Mutating a nanobody against a bacterial RidA family protein

The target is a bacterial RidA family protein, with this sequence: MLHYSQAVRIGDRVEISGQGGWNDDLVVAADLEDEIAQAFRNVERILSTAGASWANVVHVNSYHVGGFPPVVNETMAALFRRYMPDHAPIWTQIGVDALGLPEMRIEIRVTAIVR

The starting binder is a nanobody, numbered sequentially along its chain: QGQLVESGGGLVQPGGSLRLSCADAGSILSAKIYAWYRQAPGKERELVARITIGGSTYYADFVKGRFTISRDNAKSTLYLQMNSLKPEDTAMYYCARILKFSSPFDIYWGQGTRVTVSA

Backbone model:
């Protein structure tokens, strides 16, 4: 059994486990843009359990299978503007060979500061 | 060796049927999701079907109503009924147990059972 938490709060800092583009039935969206959008919704949900939201996010790490065709960054940037209209986080983006489910193409973890 | 044991694979003619079984002898029914994946030679492993502990199911688009996933919790056994089989269904079929809905996933893979649909 894996021994880990979905989110941890350390003072005013919140860290989360990575989130992918799955729905409540663990179905990864077929369309890449929809997978990315769902990952943003899943990040929002986990952050809320620790009293945070995308508005508090200061650092984004994103992990991608399948390289970086233009749609990847176009979608990420559009979602950054939608979820964080009043600031921009720092962002590290890494290509990887595989993620936790064979069908996954993106995973996102973030750091948030509450206050 | 994992705790998942698949069976029921074999050689079948196009249009035929097979029933795959996956025994989870080591589980006490704590897994939230069971799934079938398949991998054809030279291809990526792909999701076929999935069932939650509450009975909700999902099927990949290529299934098109031909396959049915089910489980018997009393026997800790997962099934995949495959009907109207096509040559493109030829693959190694794996069952999987997933304990959590989030990454990192606690996924356990079976060893697989081979399905060959000869044309």
């Amino acid at each position: 059994m894996l021994h880990y938490s979905q989110a941890v709060r350390i003072g005013d800092r919140v860290e989360i486990s990575g989130q992918g583009g799955w729905n409540d039935d663990l179905v990864v969206a077929a369309d890449l843009e929809d997978e990315i959008a769902q990952a943003f919704r899943n990040v929002e949900r986990i952050l809320s359990t620790a009293g945070a939201s995308w508005a508090n996010v200061v650092h984004v790490n994103s992990y991608h299978v399948g390289g970086f065709p233009p749609v990847v960054n176009e979608t990420m940037a559009a979602l950054f503007r939608r979820y964080m209209p009043d600031h921009a986080p720092i962002w590290t983006q890494i290509g990887v060979d595989a993620l936790g489910l064979p069908e996954m193409r993106i995973e996102i973890r973030v750091t948030a500061i509450v206050r | 060796q994992g705790q998942l044991v698949e069976s029921g694979g074999g050689l079948v003619q196009p249009g035929g049927s097979l029933r795959l079984s996956c025994a989870d002898a080591g589980s006490i029914l704590s897994a939230k999701i069971y799934a079938w994946y398949r991998q054809a030679p030279g291809k990526e492993r792909e999701l076929v079907a999935r069932i939650t502990i509450g009975g909700s199911t999902y099927y990949a688009d290529f299934v098109k109503g031909r396959f049915t996933i089910s489980r018997d919790n009393a026997k800790s056994t997962l099934y995949l009924q495959m009907n109207s089989l096509k040559p493109e269904d030829t693959a190694m079929y794996y069952c999987a147990r997933i304990l959590k809905f989030s990454s990192p996933f606690d996924i356990y893979w079976g060893q697989g059972t081979r399905v060959t649909v000869s044309a």

All structures and effects on binding described here are computed, not measured, and may be mistaken.

The first trial makes K100R in the binder's CDR3 loop, where the lysine rests against target Y4. Computed binding is about unchanged, so the starting design remains the parent sequence, the one on which further mutations are made. The arginine preserves the positive charge, but the variant cannot be placed reliably enough to read its contacts.

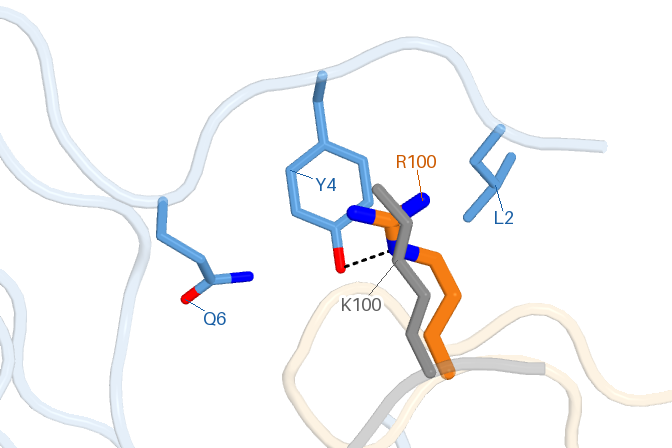
K100R near target L2, Y4 and Q6, with the old side chain in gray, the new one in orange and target residues in blue. Only one of the repeated predictions is pictured each time, with dashes for its possible hydrogen bonds; the text counts only contacts that most of the models share.

The second trial, S102G, removes a serine that hydrogen bonds to target Q6 and, through its backbone, to Y4. The mutation is predicted to be harmless but brings no gain, and it is not kept. Glycine only grazes target Y4, Q6 and W22. Its neighbors may compensate: binder F101 moves its backbone hydrogen bond from target W22 to Q6 and reaches L26, while binder P104 meets target L2.

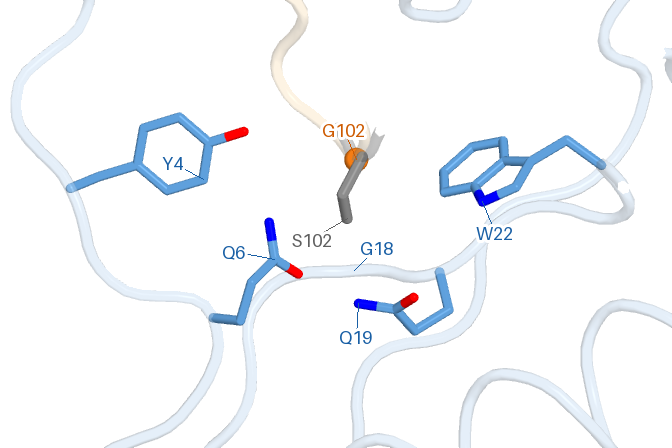
S102G with target Y4, Q6, G18, Q19 and W22.

The third trial combines K100Q with S102G, changing both the lysine on target Y4 and the serine bonded to Y4 and Q6. By the model, this variant is more likely to bind, and it becomes the parent sequence. Q100 touches target M1, L2 and Y4 and hydrogen bonds to the L2 backbone, while G102 keeps a backbone bond to Y4. Since S102G alone is neutral, the glutamine probably makes the difference here, perhaps by holding the target's N-terminus.

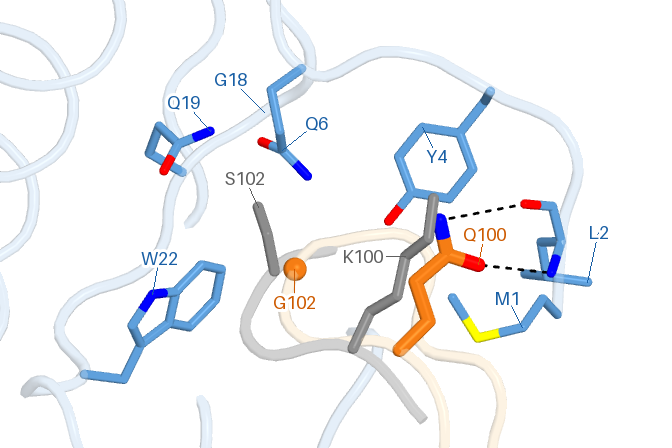
K100Q and S102G beside target M1, L2, Y4, Q6 and W22.

Next come S103I and D106F. Binder S103 lies against target W22 and hydrogen bonds to E107, while binder D106 touches target M1 and L2 and bonds to the M1 backbone. Computed binding falls sharply, and the pair is dropped. No dependable structure emerges. Both mutations replace a small hydrogen-bonding group with a larger nonpolar one, so crowding or lost bonds at either site could be responsible.

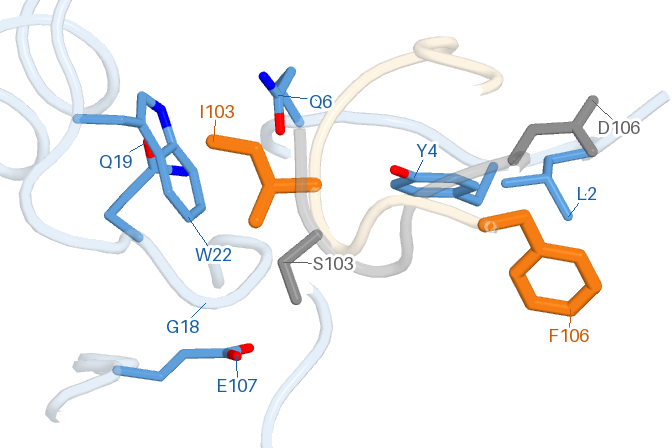
S103I and D106F among target L2, Y4, W22 and E107.

The fifth trial pairs R50K with F105Y. In the parent sequence, R50 of CDR2 forms a salt bridge with target E103 and a hydrogen bond to the L26 backbone, and F105 nestles among target W22, L26, G100, L101 and M104. The pair is predicted to be harmful and is set aside. K50 keeps both of the arginine's interactions, whereas Y105 gains a hydrogen bond to target W22 but loses L26. A hydroxyl may suit this largely nonpolar pocket poorly, though the lysine cannot be cleared of blame.

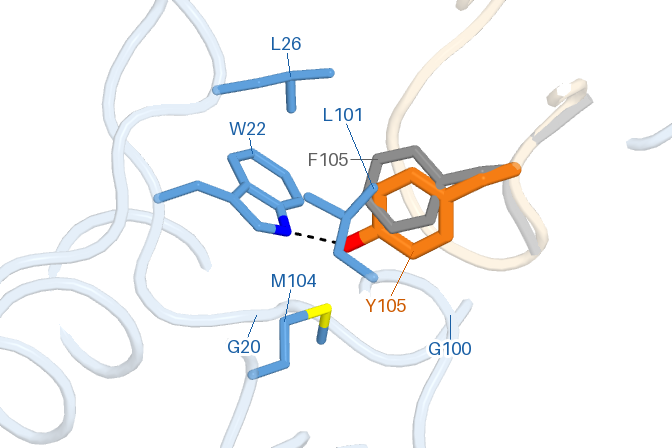
F105Y with target W22, L26, G100, L101 and M104.

In the sixth trial, S103D and P104E replace the serine bonded to target E107 and a proline that lies on target Y4 and makes a backbone hydrogen bond to it. The model finds the variant far less likely to bind, and the parent sequence stands. The new contacts are uncertain. Two adjacent carboxylates would plausibly be costly to withdraw from water, particularly near the negative charge of target E107.

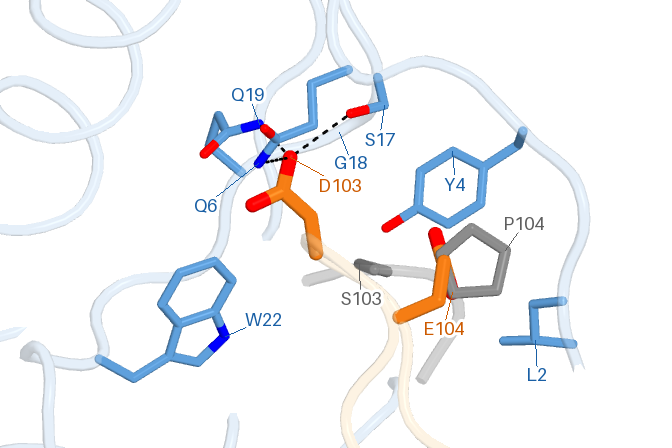
S103D and P104E near target L2, Y4, Q6 and W22.

The seventh trial makes Y58M, at a CDR2 tyrosine resting on target V27, and S103T, at the serine beside target W22 and E107. Computed binding goes down, so neither is retained. M58 still touches V27, and T103 keeps the serine's partners while adding a backbone hydrogen bond to target Y4. These contacts do not explain the decline.

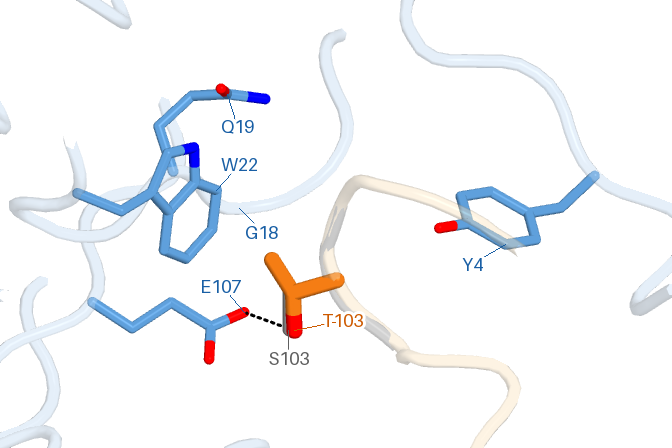
S103T with target Y4, G18, Q19, W22 and E107.

I98V and D106L follow, altering a CDR3 isoleucine that touches target L26 and the aspartate that holds target M1 and L2. This variant is less likely to bind, by the model, and is discarded. The shorter V98 makes no lasting contact, and L106 touches target L2 but no longer bonds to M1. Either loss could account for the result.

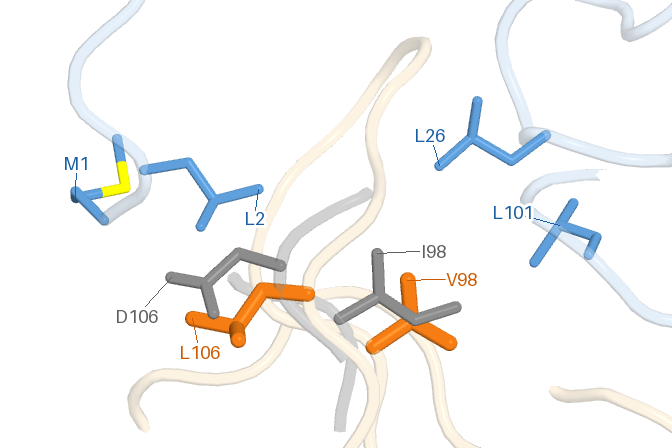
I98V and D106L alongside target M1, L2, L26 and L101.

The ninth trial introduces T52R in CDR2, where threonine lies against target D25, and F101Y, where phenylalanine lies against target L26. Computed binding holds roughly level, and the parent sequence is unchanged. R52 forms a salt bridge with target D25 and a hydrogen bond to the D24 backbone, while Y101 stays on L26. The new polar interactions may only repay the cost of displacing water and immobilizing a long side chain.

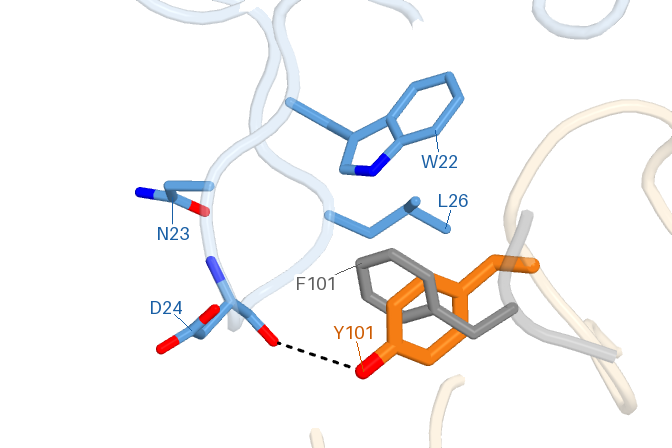
F101Y near target W22, N23, D24 and L26.

The tenth trial applies I98M to the isoleucine on target L26 and P104F to the proline on target Y4. Together they are predicted to be very harmful, and they are not carried forward. The model settles on no clear arrangement of the complex. An aromatic ring may be too bulky at binder position 104, although the flexible methionine could also contribute.

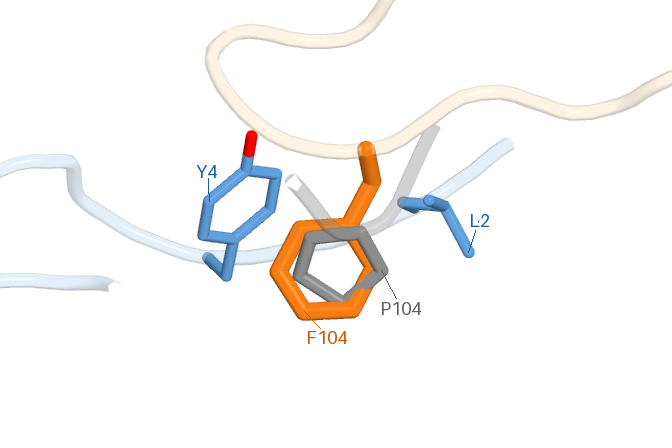
P104F beside target L2 and Y4.

In the eleventh trial, Q100P replaces the glutamine that contacts target M1, L2 and Y4, and F101L replaces the ring on target L26. Computed binding drops steeply, leaving the parent sequence in place. With no trustworthy structure, the cause is a matter of inference. Proline restricts the backbone and could distort CDR3, while leucine lacks the flat face of phenylalanine.

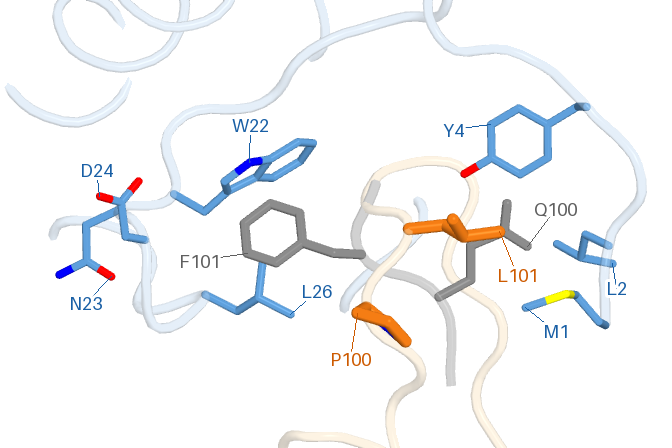
Q100P and F101L with target M1, L2, Y4, W22 and L26.

The twelfth trial makes R50S and T52I, changing the arginine that bonds to target E103 and L26 and the threonine next to target D25. The pair is predicted to be helpful and enters the parent sequence. S50 has no persistent partner on the target, and I52 rests on D25 as the threonine did. The contacts do not explain a gain that comes despite a lost salt bridge. Isoleucine may fit the surface more closely, but neither mutation is tested alone.

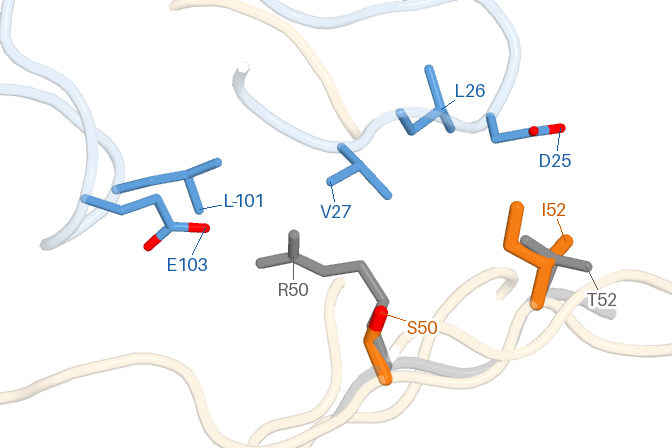
R50S and T52I near target D25, L26, V27, L101 and E103.

The thirteenth trial is the single mutation P104I, at the proline that touches target Y4 and bonds to it through the backbone. Computed binding goes up, and the isoleucine is adopted. I104 preserves both interactions and also reaches target L2. The loop adjusts around it: binder I98 meets target L101, binder F101 meets target M1, and binder Q100 leaves target M1 and L2 for L26. A branched aliphatic side chain probably covers the L2 and Y4 surface well, and release from the proline ring may let the loop settle.

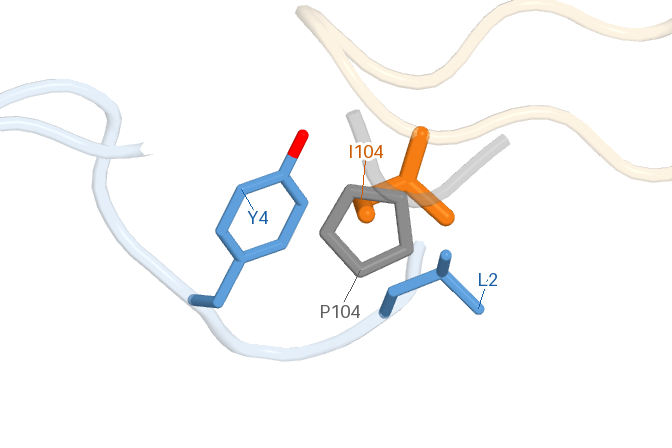
P104I beside target L2 and Y4.

The fourteenth trial combines S50R, at a serine with no stable contact, and Q100R, at the glutamine now lying on target L26. The model rates this variant more likely to bind, making it the new parent sequence. R50 regains its salt bridge to target E103 and its hydrogen bond to the L26 backbone, and both arginines lie against L26. The restored bonds are a plausible source of the gain, though the share due to R100 is unknown.

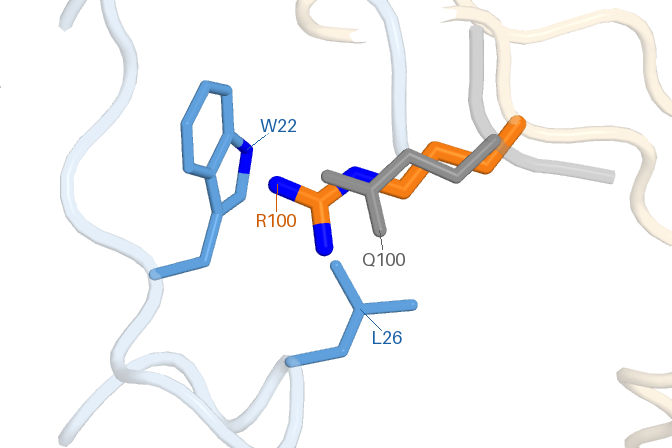
Q100R with target W22 and L26.

R50M and S103Y are tried next. Binder R50 holds target E103 and L26, and binder S103 now sits against target W22 while hydrogen bonding to Y4, Q6 and the G18 backbone. The prediction is one of severe harm, and both are rejected. The variant's position on the target is unresolved. Methionine cannot form the salt bridge, and tyrosine probably overfills the serine's niche.

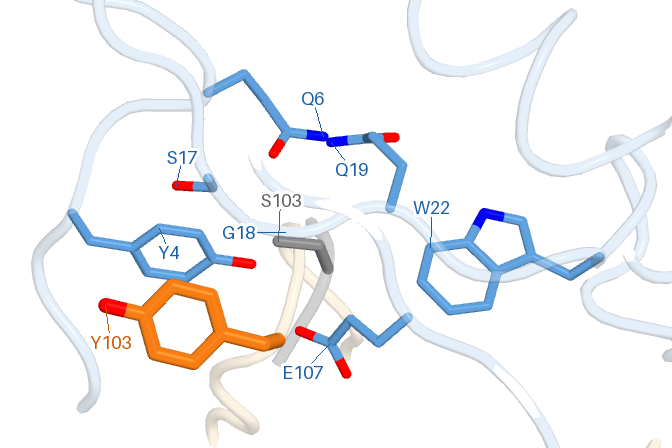
S103Y among target Y4, Q6, G18, W22 and E107.

The sixteenth trial makes R50Y, at the arginine paired with target E103, and G102V, at a glycine that just brushes target Y4 and Q6. By the model, binding becomes much less likely, so the parent sequence is kept. No new contacts can be assigned with confidence. Tyrosine gives up the positive charge, and valine may obstruct a loop shape that glycine and serine both allow.

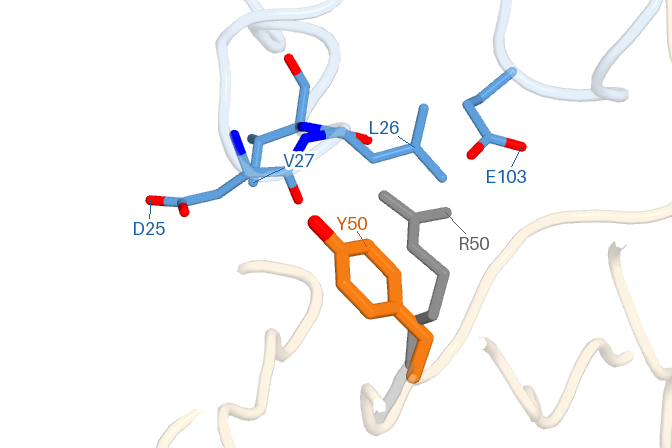
R50Y, superimposed on the pose of the parent sequence, with target D25, L26, V27 and E103.

The best design overall comes from the fourteenth trial and has this sequence: QGQLVESGGGLVQPGGSLRLSCADAGSILSAKIYAWYRQAPGKERELVARIIIGGSTYYADFVKGRFTISRDNAKSTLYLQMNSLKPEDTAMYYCARILRFGSIFDIYWGQGTRVTVSA

It differs from the start by T52I, K100R, S102G and P104I, with R50 removed and then restored. The model finds it far more likely to bind than the starting design and is confident about its interface.

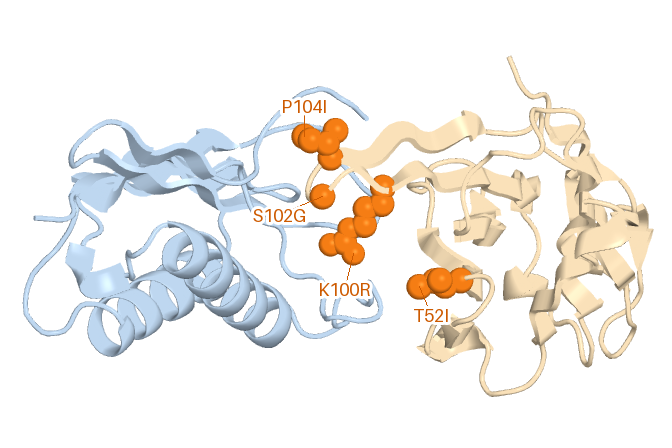
The whole final complex, with the target in pale blue, the binder in pale orange and side chains that differ from the start as orange spheres.

Against this target, the predictions favor an interface carried mainly by CDR3. They prefer a small hydrogen-bonding serine at binder position 103, reaching target Y4, Q6 and G18, followed by isoleucine at 104 on target L2 and Y4 and phenylalanine at 105 among target W22, L26, G100 and L101. Binder position 102 is best kept small and 101 aromatic, with isoleucine at 98. Glutamine and arginine at 100 each appear in an improved design, so that choice seems to depend on the surrounding residues. Outside CDR3, the favored design sets R50 against target E103, I52 against D25 and Y58 against V27, although the R50 salt bridge is not indispensable. Binder I33 covers target L26, and the framework residues Y37, L47 and W109 cover target P102 and E103, but these four are untested.

The predictions argue against larger or charged residues at binder positions 102 and 103, an acidic or aromatic residue at 104, proline at 100, tyrosine at 105 and nonpolar replacements for D106. Each of these warnings comes from a paired mutation, so it marks a likely risk whose individual effect remains uncertain.